# Designing a minibinder against NapD

A tyrosine on one of the target's strands sits among valines, a leucine and an isoleucine, with charged residues around the rim. This surface belongs to the chaperone NapD from Aggregatibacter segnis, and a helical minibinder of 75 residues is modelled against it. Every structure and outcome here is computed, and none is measured.

Target: MNETEVLTMEEAKDWHVVGLVVQGKPQKIPAIRTALLAIPNTEVPTFDEKIGKIVAVMQSHDQHILLNNMESVKDIDGVITVSLIYHQQDEQSE

Starting binder: PKYSVYFILLLMNKNGLSFREQIEDTISASRFIERLLRREEEEEEDEERRWRLRRYRRYAEYHKEILEEIKEELN

In silico complex, binder last:
Amino acid sequence: MNETEVLTMEEAKDWHVVGLVVQGKPQKIPAIRTALLAIPNTEVPTFDEKIGKIVAVMQSHDQHILLNNMESVKDIDGVITVSLIYHQQDEQSE
Amino acid sequence: PKYSVYFILLLMNKNGLSFREQIEDTISASRFIERLLRREEEEEEDEERRWRLRRYRRYAEYHKEILEEIKEELN
């Protein structure tokens, strides 16, 4: 982790976790999953290719970075909708 | 609530859906995500990942219950 990343994490004091459901064309689900995993701090715990849904979890110390990452999902080829399910603010450092 | 400002901003910017419609969509999506996360949690053999999946599911459950209360107050 470089100096900038370390300082940003320590200064934030908060950690944000969002849970998303990404709806996409079933045949595009593998490609959408790959694109999601390329987004920083993004995990895909599970998905259902048959109904075209992917569960994604995104995290960041910076709420604006998180929002930008979430908005970028809409631009992935094959994505129909992106639904925010939860936003949890974690207090990992005080 | 801790996430209300962020949640409101997201709802205001989505797809022309009304506030009520976005709440109902989110509740429905949360039920779906909870079922999938529970399935993955039950099948996961790695304790650390299982604990993480359970935490994600609990986030969804907690926030869904808040949304259901808000939905009831809109009627």

Each design mutates the incumbent, the best binder so far, and is compared with it. Mutated residues always belong to the binder.

## Design 1: E40->L + Y56->F

E40 on helix 2 hydrogen-bonds to target T46. Y56 on helix 3 hydrogen-bonds to target E43 and rests on P45 and V57. What happens when both become nonpolar?

Result: Predicted binding is reduced, and no reliable pose emerges. Losing the hydrogen bonds may matter, but neither mutation is tested alone.

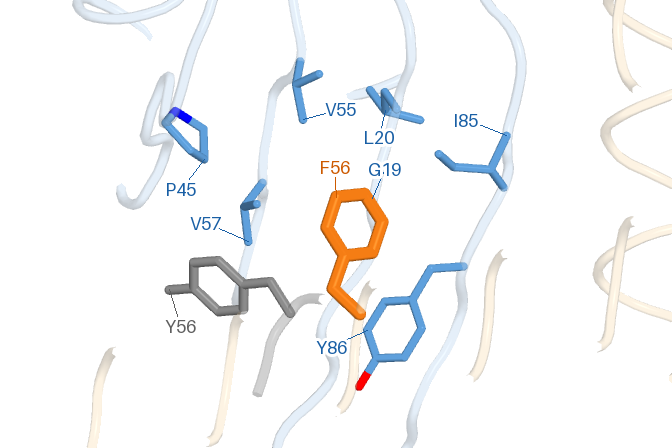
Y56->F near target P45, V57 and Y86, with the old side chain gray, the new one orange and target residues blue. Dashes in these pictures mark polar contacts in a single prediction; a bond that most other predictions lack is treated as absent in the text.

## Design 2: N13->D

N13 on helix 1 has no consistent contact with NapD. Does a negative charge here matter?

Result: Predicted binding is unchanged. D13 also stays clear, and the binder loses a hydrogen bond from H63 to the target's H87 backbone without evident cost.

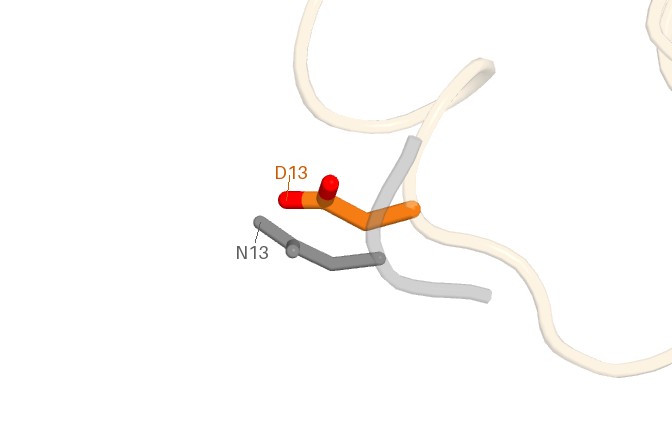
N13->D, with the old binder laid onto the new pose and no target residue close enough to draw.

## Design 3: Y59->L

Y59 on helix 3 lies against target V17, Y86 and Q88 and hydrogen-bonds to D90. How does leucine compare?

Result: The mutation is predicted to impair binding, and the binder's placement becomes uncertain. Leucine is shorter and has no polar tip, so it probably cannot serve D90.

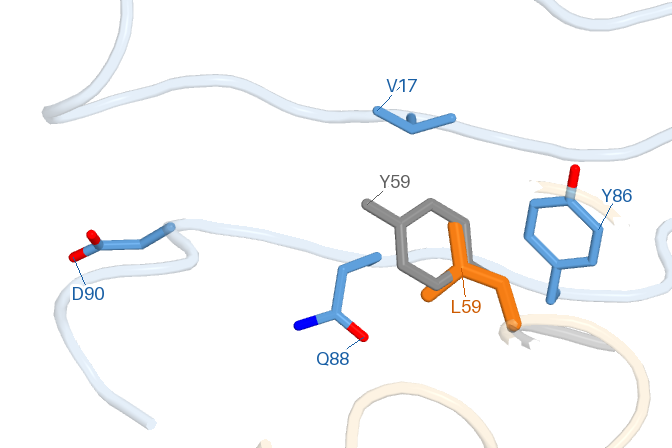
Y59->L beside target V17, Y86, Q88 and D90.

## Design 4: K14->H

K14, in a loop, forms a salt bridge with target E71 but also lies against the like-charged K74. What does histidine do here?

Result: Predicted binding stays about level. H14 makes no lasting contact, so the lost attraction and the relieved repulsion may roughly cancel.

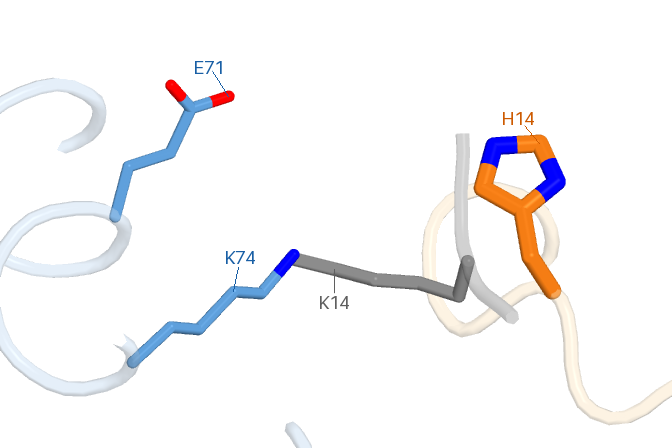
Target E71 and K74 with the K14->H mutation.

## Design 5: Y56->K

Y56 covers target P45 and V57 while hydrogen-bonding to E43. How does lysine fare next to that acid?

Result: Predicted binding is reduced, with no dependable pose. Lysine could pair with E43, but its thin chain is probably a poor substitute for a ring over the nonpolar residues.

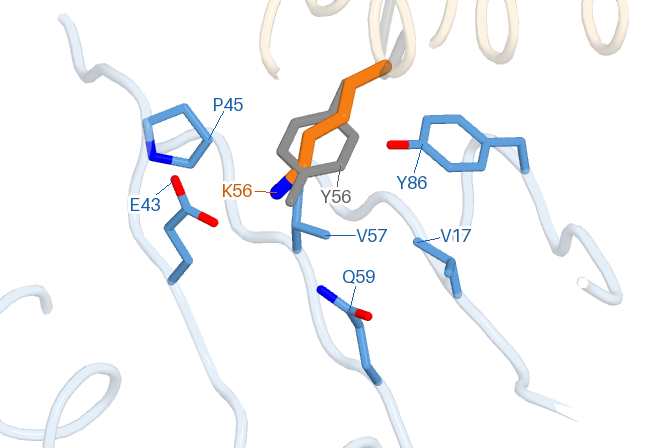
Y56->K laid onto the earlier pose, near target E43, P45 and V57.

## Design 6: Y62->H

Y62 on helix 3 only grazes target Q88. Does a smaller ring make a difference?

Result: Predicted binding is essentially unchanged, though the variant's pose is uncertain and the comparison deserves caution.

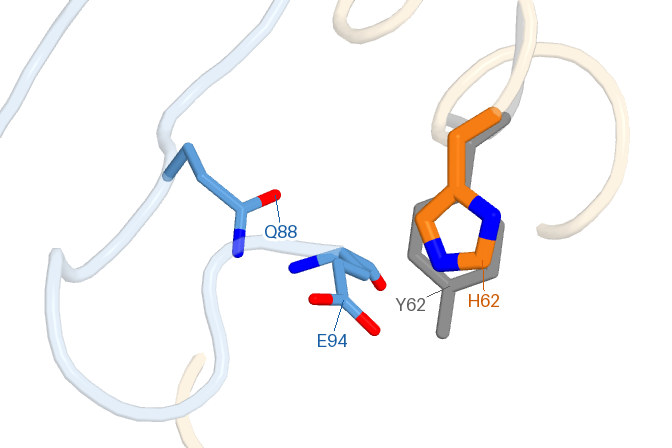
Y62->H near target Q88 and E94.

## Design 7: K14->G + Y56->V

K14 meets target E71 and K74, and Y56 meets E43, P45 and V57. What follows from shrinking both?

Result: The pair is predicted to impair binding, and the model settles on no trustworthy arrangement. Design 4 suggests that the K14 contacts are dispensable, which points toward the missing ring at 56, although glycine could also loosen the loop.

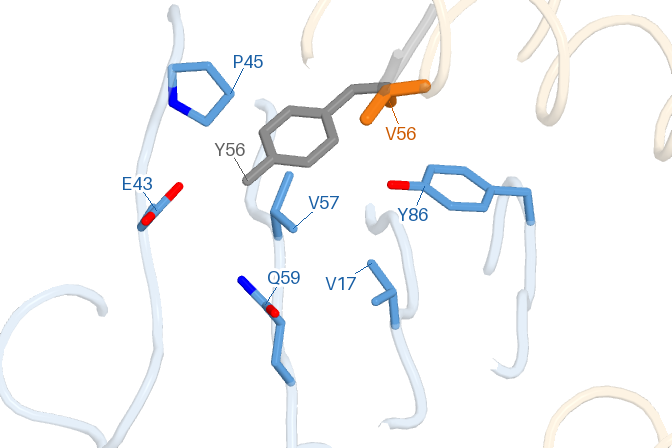
Y56->V facing target E43, P45 and V57.

## Design 8: L10->V + L37->F

L10 on helix 1 brushes target M70, E71 and L84, while L37 on helix 2 sits against P45. What if the first shrinks and the second grows?

Result: Predicted binding is reduced, and the pose is unresolved. Phenylalanine may crowd P45, or valine may weaken helix 1. The paired change cannot separate these possibilities.

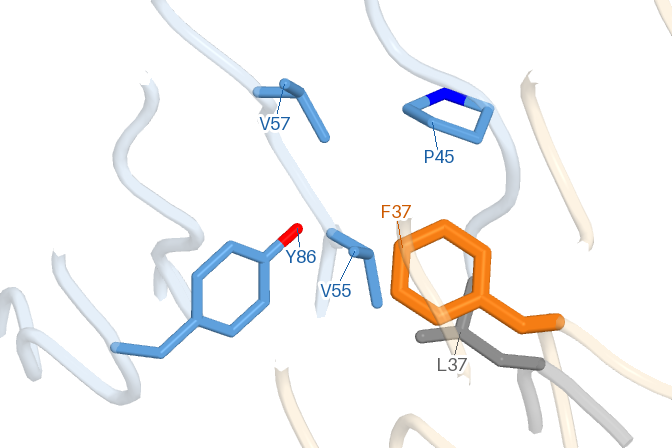
L37->F near target P45, V55, V57 and Y86.

## Design 9: A29->E

A29 on helix 2 makes only glancing contact with target V21 and I85. What does a longer, acidic side chain do?

Result: Predicted binding is greatly improved, and this design becomes the incumbent. E29 forms a salt bridge with target K53 and lies against I85. Glutamate likely suits this boundary because its stem can rest on nonpolar surface while its tip reaches the lysine.

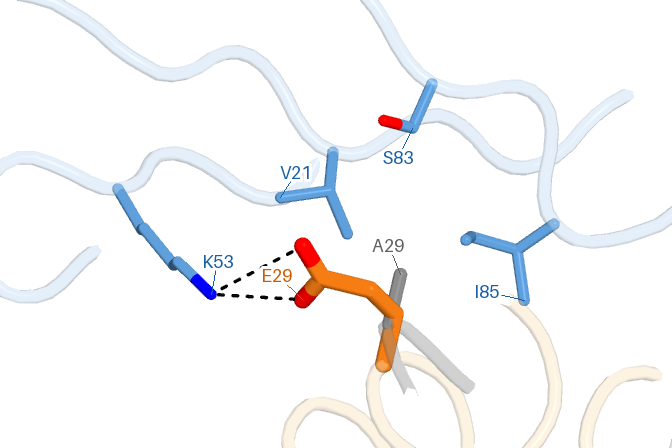
A29->E among target V21, K53, S83 and I85.

## Design 10: I33->F + Y56->W

In the incumbent, I33 on helix 2 touches target V55 and I85, and Y56 still meets E43, P45 and V57. How does the site respond to larger, aromatic side chains at both?

Result: Predicted binding is improved, and both mutations join E29 in the new incumbent. F33 spreads across target G19, L20, V21, V55, I85 and Y86, plausibly using the room left by the glycine. W56 retains the packing of tyrosine and loses the hydrogen bond to E43, while a backbone hydrogen bond links it to Y86.

Binder L36 and L37 also gain contact with target V55. Broader nonpolar burial probably explains the gain, but neither mutation can claim it alone. The hydrogen bond to E43 appears optional in this setting.

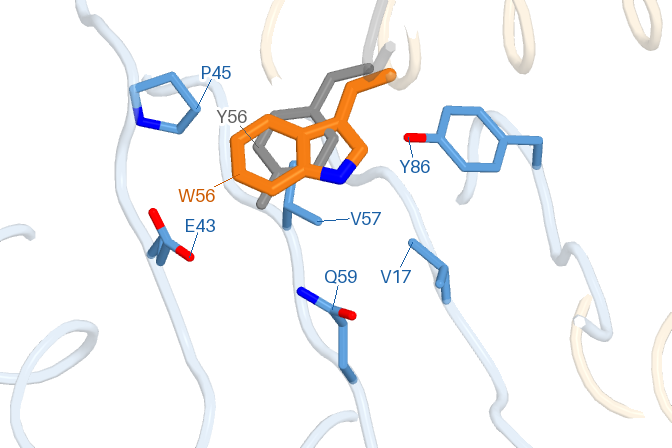
Y56->W beside target E43, P45, V57 and Y86.

## Design 11: Y62->S

Y62 still lies at the very edge of target Q88. What happens without its ring?

Result: Predicted binding is unchanged. S62 has no regular partner, and the hydrogen bond from binder E40 to target T46 disappears. Together with design 6, this suggests that position 62 contributes little.

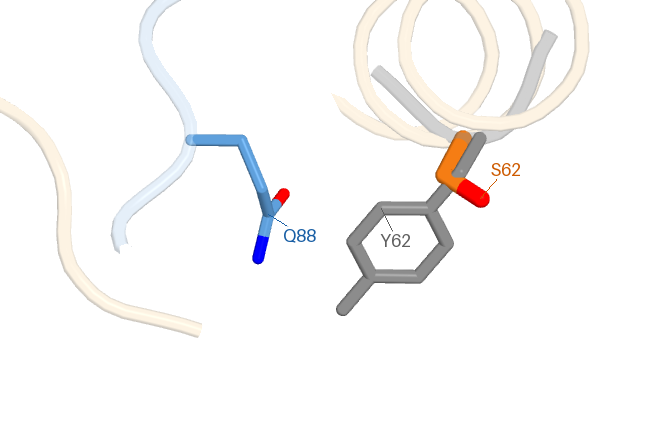
Y62->S next to target Q88.

## Design 12: Y59->R

Y59 spans target V17, Y86 and Q88 and donates a hydrogen bond to D90. How does arginine compare?

Result: The mutation is predicted to improve binding and is carried into the new incumbent. R59 stays against Y86 and Q88 and forms a salt bridge with D90. Tyrosine and arginine can both offer that acid a donor, unlike leucine, and arginine adds a complementary charge.

The pose also shifts. Binder R39 pairs with target D48, while W56 loses the backbone hydrogen bond to Y86, so the benefit may not be purely local.

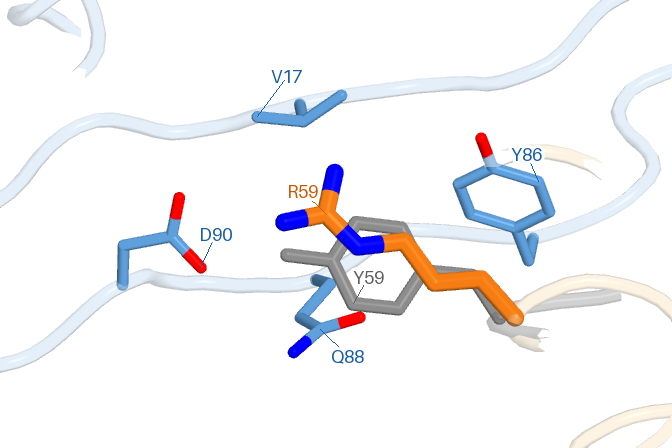
Y59->R with target V17, Y86, Q88 and D90.

## Design 13: D46->K

D46, in the loop between helices 2 and 3, has no stable partner on NapD. Does reversing its charge matter?

Result: Predicted binding is sharply reduced, and no credible pose remains. The contacts do not explain this. One possibility is that aspartate stabilizes the start of the arginine-rich helix 3.

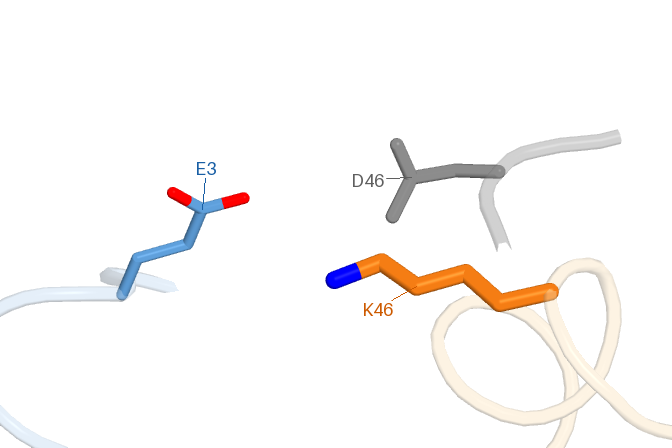
D46->K laid onto the earlier pose, with target E3 drawn.

## Design 14: D25->N

D25 on helix 2 just reaches target S83. What does neutralizing it do?

Result: Predicted binding holds steady. N25 makes no persistent contact, so the charge here seems unimportant.

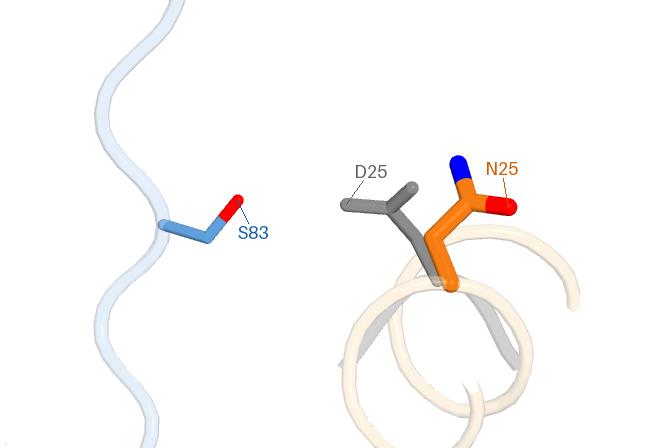
D25->N near target S83.

## Design 15: M12->E

M12 on helix 1 skims target E71 and K74. How does an acid fare beside these opposite charges?

Result: Predicted binding is unchanged. E12 engages neither consistently, which suggests that this edge of the site offers little grip.

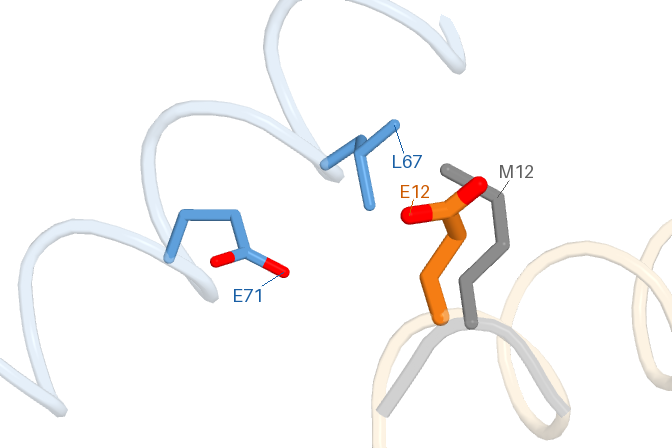
M12->E near target L67 and E71.

## Design 16: L10->F + E29->D

L10 lightly touches target L84, while E29 pairs with K53 and now rests on S83. What comes of a bulkier residue at 10 and a shorter acid at 29?

Result: Predicted binding is reduced. F10 finds no steady partner. D29 keeps the K53 salt bridge, touches V21 and hydrogen-bonds to S83, but binder L36 and R39 lose their contacts with target D48. The shorter acid may pull helix 2 out of position, or F10 may disturb the fold.

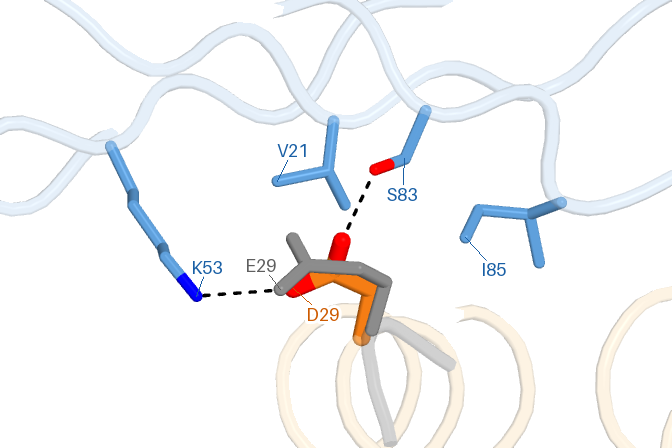
E29->D among target V21, K53, S83 and I85.

## What the predictions favor for NapD

The best binder is design 12, carrying A29->E + I33->F + Y56->W + Y59->R. Its predicted binding is greatly improved over the start, and its interface is modelled with confidence.

Final binder: PKYSVYFILLLMNKNGLSFREQIEDTISESRFFERLLRREEEEEEDEERRWRLRRWRRRAEYHKEILEEIKEELN

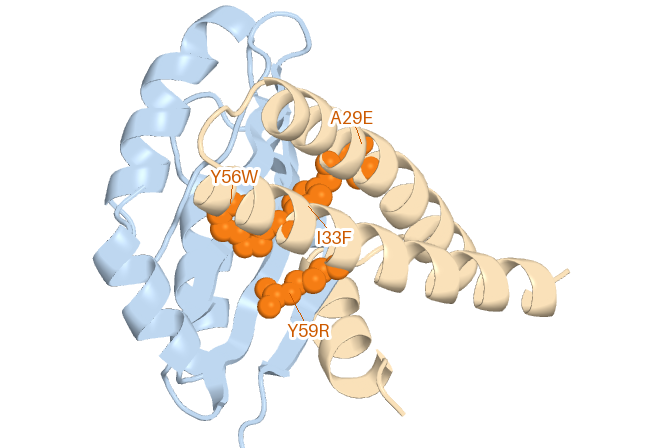
The final complex, with the target pale blue, the binder pale orange and the side chains that differ from the start as orange spheres.

Helices 2 and 3 carry most of the interface. At its center, the predictions favor large aromatics, tested as a pair: F33 over target G19, V21, V55 and I85, and W56 over P45 and V57. Binder F32, L36 and L37 extend this nonpolar cover, while A60 and H63 lie against target Y86.

At the rim, they favor long side chains of complementary charge. Glutamate at 29, facing target K53, gives the largest predicted gain, and arginine at 59 reaches D90. Binder R39 pairs with target D48, though that position is never mutated.

The predictions argue against lysine at 56, leucine at 59 and especially lysine at 46. Phenylalanine or valine at 56, leucine at 40, phenylalanine at 37, aspartate at 29, glycine at 14 and replacements of L10 are suspect, but each appears only with a second mutation. Binder positions 12, 13, 25 and 62 tolerate the changes tried, with no predicted gain.